The target is a septum formation-related domain-containing protein from an Actinomycetota bacterium.

Target sequence: MNAITIKRITFGIFAITFVISSCGKGAQGDSFGVVINVGDCSNSNLSQIVDKLELVPCDEPHALEAYSIVTSSATTYPGADALEVFAEQSCIDEFFGYVGVELPQSILYYTYVYPSVTSWNIKSDRSVVCFIYKATEPLLTKSVKGSKL

Starting antibody Fv, numbered sequentially along each chain: VH: DVQLQESGPSLVKPSQTLSLTCSVTGDRFISFKWSWIRKFPGNRLEYMGYVNILGHAGYNPSLKSRISITRDTSKNQYYLDLNSVTTEDTATYYCANNPLEYWGQGTLVTVSA VL: DIVLTQSPATLSVTPGNSVSLSCRASQSVRIKLHWYQQKSHESPRLLIKYSSYRMSGIPSRFRGRGRGTRFRLSINSVETEDFGMYFCQQDYSRLRTFGGGTKLEIK

In silico complex, binder last:
């Protein structure tokens, strides 16, 4: 009993639809303690970010949101000065596409973290993480993506 | 609101080190760079340098052999040390955030024997 | 270094008239040029960020324009509280620099 035979030929057929969002390579650094992805929110104070970054849901009060991760193409550690220049320009360029208004019109600020020579050499870290932040109260209570704030 | 306040000596003798502290107070405040600026008696402003949240500093080349800018994040304090001062370092010293939006009130430092 | 040249050094004006202050950069700073006012015995006050964007609380008579190497600050119908020093400042390079200033004074 059992017949079977179906030809599924030129059709790739089974539509199992995974929506796999891409990934960014999260920022890696000795001071973060966690992988960062675009859209992640945190209530950590930036002055303490080097110790630990604690992620929170973006619908809870938060001061920070990661809005871009940009990879350096340098083959050797370019130095902190050069990485800072790269980070500054990259994060400015990425701001409008995320928030929806030009940086000068925004009530939001930006900052960034870039690799140390240790994270570059030991962990192969090449990533600049751009963060949006609100400098003062009240804190943000949702994502700023597309917010035009 | 954010407040910045410079503190330190108002009189320093030539050849000594000028040491100033910038204290940041107020509601929760976040910035990624803290700058020192000075105004000379002739109303000329000079950007001296900064320290960022990663502890990296950048200095005006005209000062780089004499200047140090550091931070203590646990105290929300930022420090300027200027070595080997002369009377030409007499100025009003300001700290500010980036993009130089919030400034301290300034502290006049006189370098005199 | 990026040198900022402000002109004129002094600008005398009768209140009610309009003025324009110039700032030229030795190389392009794109739009990363900012304008400050400083009155006697006060800290500098940021008026215009990024060439043209007025800070909150700054009167609409202040307007900035320009990009690249040439920038202007206009003050329409100067009021008596507007007299003082005006500085341009760039942050395109890591070393921020200031212009030499323009003194706005009563004619």
């Amino acid at each position: 009993m059992n017949a079977i035979t179906i030809k599924r030929i030129t059709f790739g057929i089974f539509a199992i639809t995974f929506v796999i969002s891409s990934c960014g390579k999260g920022a890696q650094g000795d001071s973060f303690g966690v992988v960062i992805n675009v859209g992640d929110c945190s209530n950590s104070n930036l002055s303490q970010i080097v110790d630990k970054l604690e992620l929170v849901p973006c619908d809870e009060p938060h001061a920070l949101e990661a809005y871009s991760i940009v990879t350096s193409s340098a083959t050797t550690y370019p130095g902190a000065d050069a990485l800072e220049v790269f980070a500054e320009q990259s994060c400015i360029d990425e701001f409008f596409g995320y928030v929806g208004v030009e940086l000068p019109q925004s009530i939001l600020y930006y900052t960034y973290v870039y690799p140390s020579v240790t994270s570059w050499n030991i962990k192969s870290d090449r990533s600049v993480v751009c963060f949006i932040y609100k400098a003062t109260e009240p804190l943000l209570t949702k994502s700023v993506k597309g917010s035009k704030l | 609101d954010v407040q910045l306040q410079e503190s330190g000596p108002s009189l320093v003798k030539p050849s000594q080190t000028l040491s100033l502290t910038c204290s940041v107070t107020g509601d929760r405040f976040i910035s990624f760079k803290w700058s020192w600026i000075r105004k000379f008696p002739g109303n000329r402003l000079e950007y001296m340098g900064y320290v960022n949240i990663l502890g990296h500093a950048g200095y005006n080349p005209s000062l780089k052999s004499r200047i140090s800018i550091t931070r203590d994040t646990s105290k929300n304090q930022y420090y300027l040390d200027l070595n080997s001062v002369t009377t030409e370092d007499t100025a009003t010293y300001y700290c500010a955030n980036n993009p130089l939006e919030y400034w301290g009130q300034g502290t006049l430092v006189t370098v005199s024997a | 270094d990026i040198v900022l040249t402000q002109s004129p050094a002094t600008l005398s004006v009768t209140p009610g008239n309009s003025v324009s202050l110039s700032c030229r950069a030795s190389q392009s700073v794109r739009i990363k040029l900012h304008w400050y006012q400083q009155k006697s015995h006060e800290s500098p006050r940021l008026l215009i960020k990024y060439s043209s964007y007025r800070m909150s609380g700054i009167p609409s008579r202040f307007r900035g324009r320009g990009r690249g190497t040439r920038f202007r600050l206009s003050i329409n119908s100067v009021e008596t509280e507007d007299f003082g020093m005006y500085f341009c400042q760039q942050d395109y390079s890591r070393l921020r620099t200031f212009g030499g200033g323009t003194k706005l004074e009563i004619k």

All structures and binding changes described here come from computation, and none has been checked by experiment.

## Step 1: Heavy 102, light 31 and 50

The substitutions are heavy Y102G, light I31T and light Y50D. Light Y50 rests against target L103 and P104, while heavy Y102 and light I31 only graze target T136 and P104, respectively.

The variant is a poorer predicted binder, so the starting Fv remains the working design. Light D50 keeps only the P104 contact, and the other two positions disengage. Lost nonpolar coverage is a plausible cause.

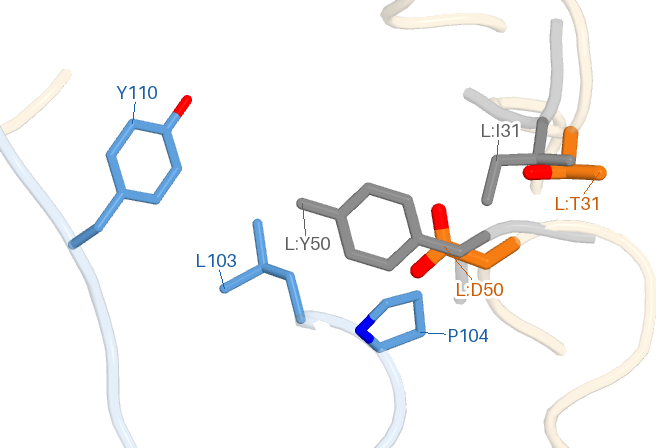
Light Y50D and I31T near target L103 and P104, with old side chains gray, new ones orange and target residues blue. In every panel, a dashed line is a polar contact in that particular model; some don't hold up in repeat predictions, and the text doesn't count them.

## Step 2: Heavy 29 and 52

Heavy F29W enlarges a ring lying against target A135. Heavy N52M replaces an amide that hydrogen-bonds to target E84 and Y114.

The calculation strongly disfavors the pair, and it is dropped. Both new residues merely brush the target, and heavy L54 leaves target V113 and Y114. Methionine cannot reproduce the amide's bonds, which may help seat this loop.

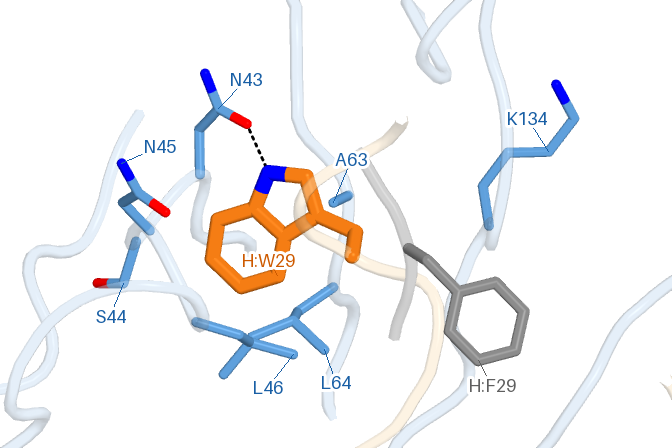
Heavy F29W near target N45, L46 and K134.

## Step 3: Heavy 28, 29 and 52

This step combines heavy R28Q, F29I and N52L. The original residues engage target N43, A135, and the E84 and Y114 pair, respectively.

The set is expected to reduce affinity and is not kept. The pose shifts, the hydrogen bonds to target N43 disappear, and heavy L52 finds no stable partner. Heavy L54 again loses its packing, suggesting that it depends on the nearby asparagine.

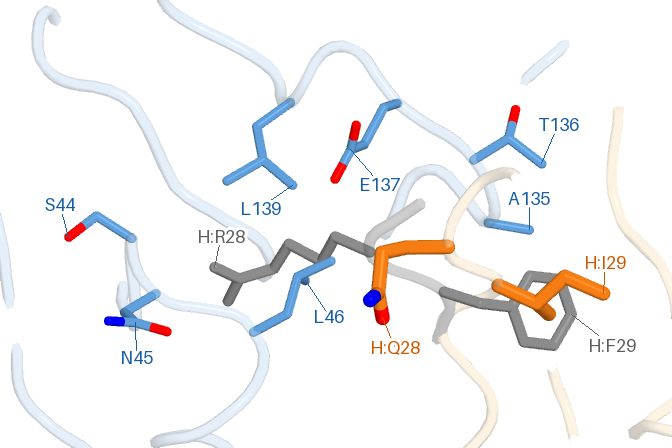
Heavy R28Q and F29I near target A135, T136 and E137.

## Step 4: Heavy 29 and 52, light 53

Heavy F29I and N52E revisit the residues facing target A135, E84 and Y114. Light Y53I removes a ring covering target P104 and Q105.

A much poorer predicted binder results and is discarded. No reliable pose emerges, so contacts cannot explain the outcome, although a glutamate beside target E84 could be repelled.

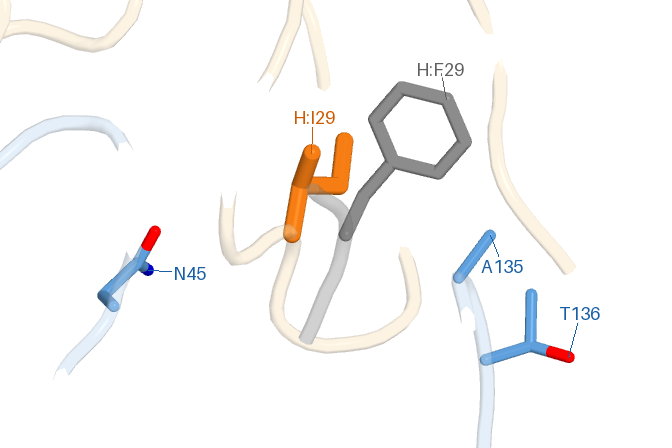
Heavy F29I, overlaid on the earlier pose, near target N45, A135 and T136.

## Step 5: Heavy 27, light 50 and 53

Light Y50R and Y53R replace both tyrosines around target P104. Heavy D27T alters a residue that skims target E137.

Predicted affinity falls sharply, and the working design stands. In a shifted pose, light R50 retains its packing and bonds to the target backbone at L103, S106 and L108, while light R53 moves to target I107. Heavy N52 loses its bond to target E84, so the new bonds may come at the expense of the fit elsewhere.

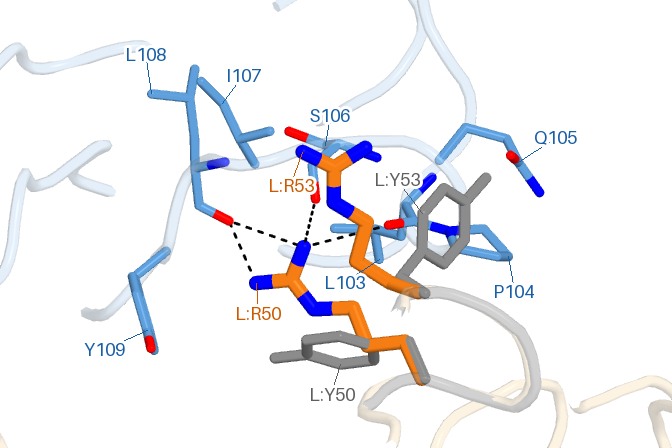
Light Y50R and Y53R along target L103 to Y109, with the old binder overlaid on the new pose.

## Step 6: Heavy 32, 58 and 101

Next come heavy F32I, G58F and E101L. The phenylalanine lies on target strand residues T111 and Y133, the glycine has no lasting contact, and the glutamate hydrogen-bonds to target Y109.

The combination is expected to enhance affinity and becomes the working design. Heavy I32 meets target T111 and Y112, heavy L101 gives up the hydrogen bond, and heavy F58 has no steady partner. The benefit may be indirect: heavy K33 replaces light K32 in pairing with target E88, and light K49 bonds to the backbone of target S106.

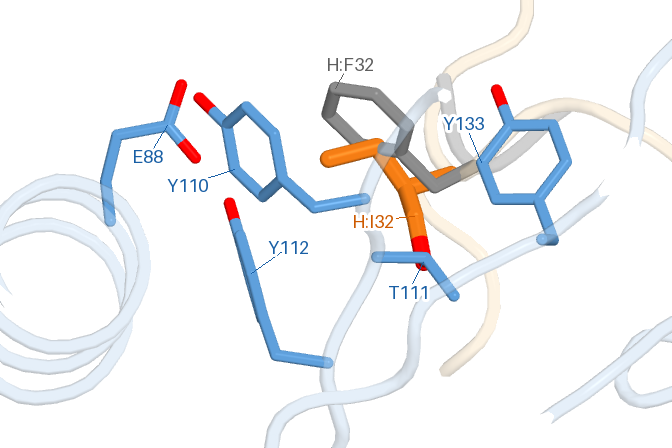
Heavy F32I near target T111, Y112 and Y133.

## Step 7: Heavy 29, 50 and 52

Heavy Y50K and N52V replace two hydrogen-bond partners of target E84. Heavy F29H changes a ring that now grazes target N45 and S47.

The variant is strongly disfavored by the calculation and set aside. Heavy K50 forms a salt bridge with target E84 and heavy H29 bonds to target N43, but heavy V52 makes neither of the asparagine's bonds. An added charge pair apparently cannot replace the original network.

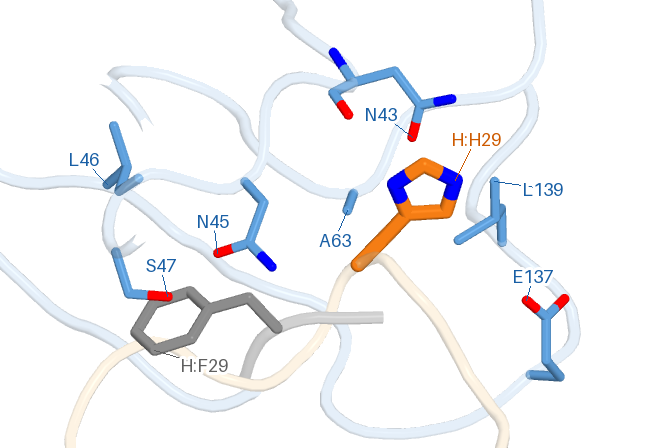
Heavy F29H near target N43, N45 and L139.

## Step 8: Heavy 29, light 49 and 50

Heavy F29Y, at the same loosely engaged position, accompanies light K49L and Y50D. Light K49 bonds to the backbone of target S106, and light Y50 covers target P104.

These changes are expected to reduce affinity greatly and are not retained. The pose shifts, with heavy Y29 against target T136 and E137. The S106 bond is gone, and light D50 and Y53 both fail to pack against P104. Releasing this patch probably outweighs the heavy-chain gain.

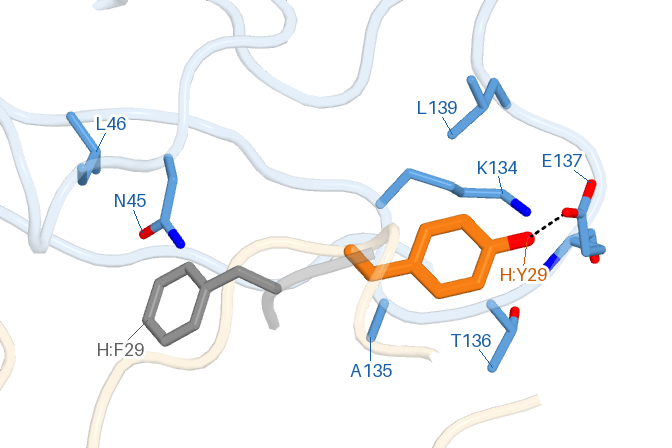
Heavy F29Y near target T136 and E137.

## Step 9: Heavy 53 and 56

Heavy I53V shortens a side chain resting on target L46 and S47. Heavy H56D replaces a histidine that touches target A80 and hydrogen-bonds to target D81.

The calculation favors the pair, and both are carried forward. Their packing is preserved, while heavy D56 bonds to target Y114 instead. Heavy K33 switches to target E84, and light K32 regains target E88. The rearranged polar network may explain why aspartate is accepted beside an acidic helix.

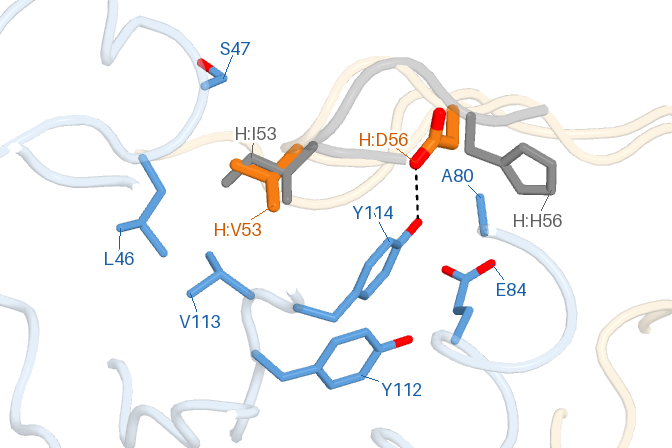
Heavy I53V and H56D near target L46, S47, A80 and Y114.

## Step 10: Heavy 28, 30 and 31

Heavy R28Y, I30F and S31G all fall in CDR-H1. The isoleucine sits against target A63 and L64, whereas the other two make only glancing contacts.

This is a better predicted binder and the new working design. Heavy F30 spans target N45, L46, L64 and Y133, while heavy Y28 and G31 stay marginal. Heavy F58 also settles onto target A80 and D81. The broader reach of heavy F30 likely contributes, though its effect is not isolated.

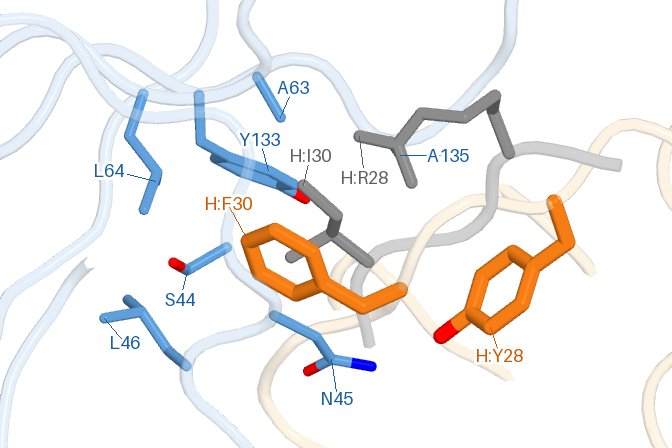
Heavy I30F and R28Y near target L46, L64, Y133 and A135.

## Step 11: Heavy 50 and 101, light 53

Heavy Y50S and light Y53T remove rings lying on target E84 and on target P104 and Q105, respectively. Heavy L101F enlarges a residue just reaching target Y109.

Affinity is expected to drop steeply, so none is adopted. In an altered pose, heavy F101 meets target Y109 and light T53 bonds to the backbone of target P104. However, heavy S50 loses contact and heavy F58 leaves the acidic helix. Serine is probably too short to stand in for tyrosine.

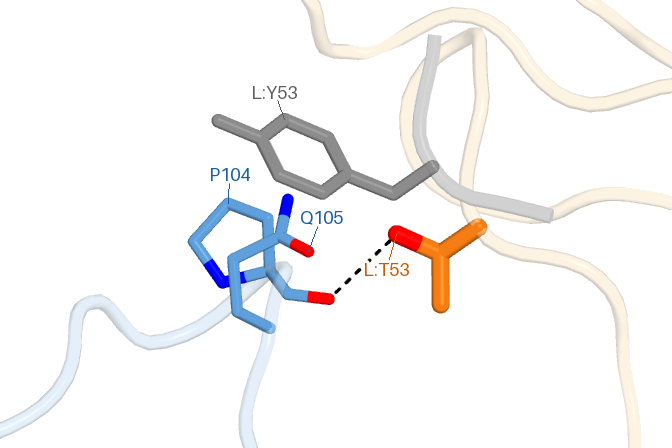
Light Y53T beside target P104 and Q105.

## Step 12: Heavy 52 and 98

Heavy N52Y and N98W exchange amides for aromatics. The first asparagine bonds to target E84 and Y114, the second to target Y133.

The pair is heavily disfavored by the calculation, leaving the working design unchanged. Heavy Y52 engages target Y114 and heavy W98 lies along target Y110 to Y112, but the pose moves and their bonds to E84 and Y133 vanish. The rings may be too bulky for the previous fit.

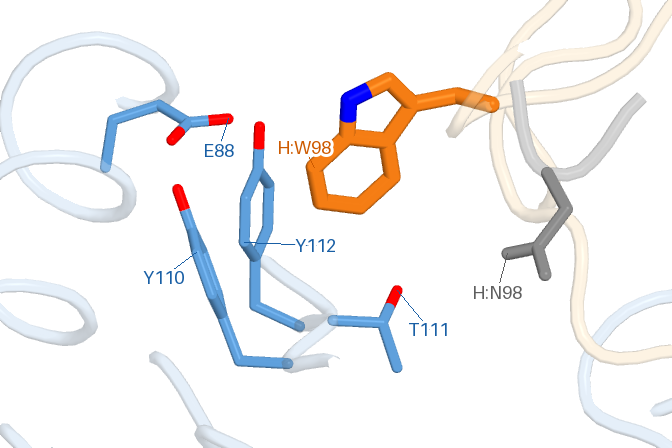
Heavy N98W near target Y110, T111 and Y112, with the old binder overlaid on the new pose.

## Step 13: Heavy 30, 56 and 58

Heavy F30Y adds a hydroxyl to the ring beside target L46 and L64. Heavy D56M replaces a partner of target A80 and Y114, and heavy F58N removes the ring covering target A80, D81 and E84.

The result is a far poorer predicted binder and is not kept. Without a dependable pose, the loss cannot be traced to particular contacts.

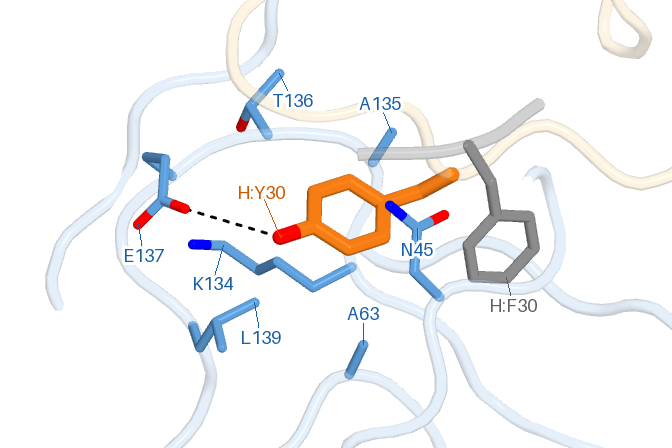
Heavy F30Y near target N45, A63 and A135.

## Step 14: Heavy 29 and 54

Heavy F29T removes a ring that brushes target N45 and K134 to T136. Heavy L54N replaces a leucine seated on target V113 and Y114.

Predicted affinity is essentially unchanged, and the working design is retained. Heavy T29 grazes target N45, while heavy N54 stays against target Y114 and bonds to its backbone, perhaps offsetting the lost V113 contact.

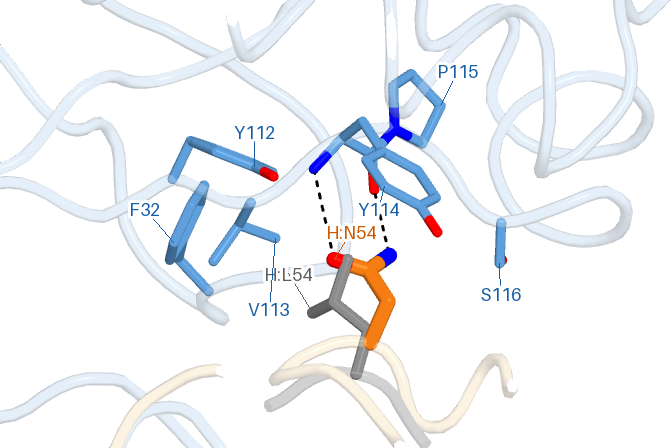
Heavy L54N near target V113 and Y114.

## The resulting design

The best design comes from step 10 and is a far better predicted binder than the start. It carries heavy R28Y, I30F, S31G, F32I, I53V, H56D, G58F and E101L, with the light chain unchanged.

Final sequence: VH: DVQLQESGPSLVKPSQTLSLTCSVTGDYFFGIKWSWIRKFPGNRLEYMGYVNVLGDAFYNPSLKSRISITRDTSKNQYYLDLNSVTTEDTATYYCANNPLLYWGQGTLVTVSA VL: DIVLTQSPATLSVTPGNSVSLSCRASQSVRIKLHWYQQKSHESPRLLIKYSSYRMSGIPSRFRGRGRGTRFRLSINSVETEDFGMYFCQQDYSRLRTFGGGTKLEIK

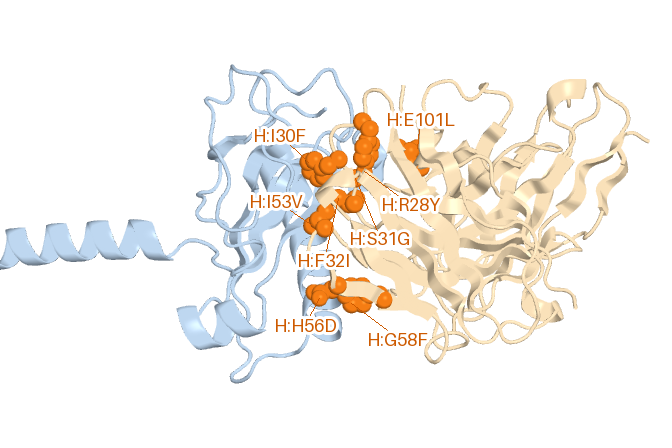
The final complex, with the target pale blue, the binder pale orange and substituted side chains as orange spheres.

The predictions favor a precise polar network at the target's acidic helix and nearby Y114. Heavy Y50 and N52 hydrogen-bond to target E84, and heavy N52 and D56 to target Y114. The positive side chains of heavy K33 and light R94 pair with target E88 and D81.

Around this network, they favor nonpolar packing: an aromatic at heavy 30 against target L46, L64 and Y133, another at heavy 58 on the helix, and aliphatic residues at heavy 32 and 53. Light Y50 and Y53 cover target P104, with light K49 bonding to the backbone nearby. Heavy 29 and 54 appear to tolerate threonine and asparagine together.

The calculations argue against replacing heavy N52, heavy Y50, light Y50 or light Y53. Every variant doing so fares worse, although each also carries other substitutions. Added bulk or charge is best avoided where its new contacts displace established ones.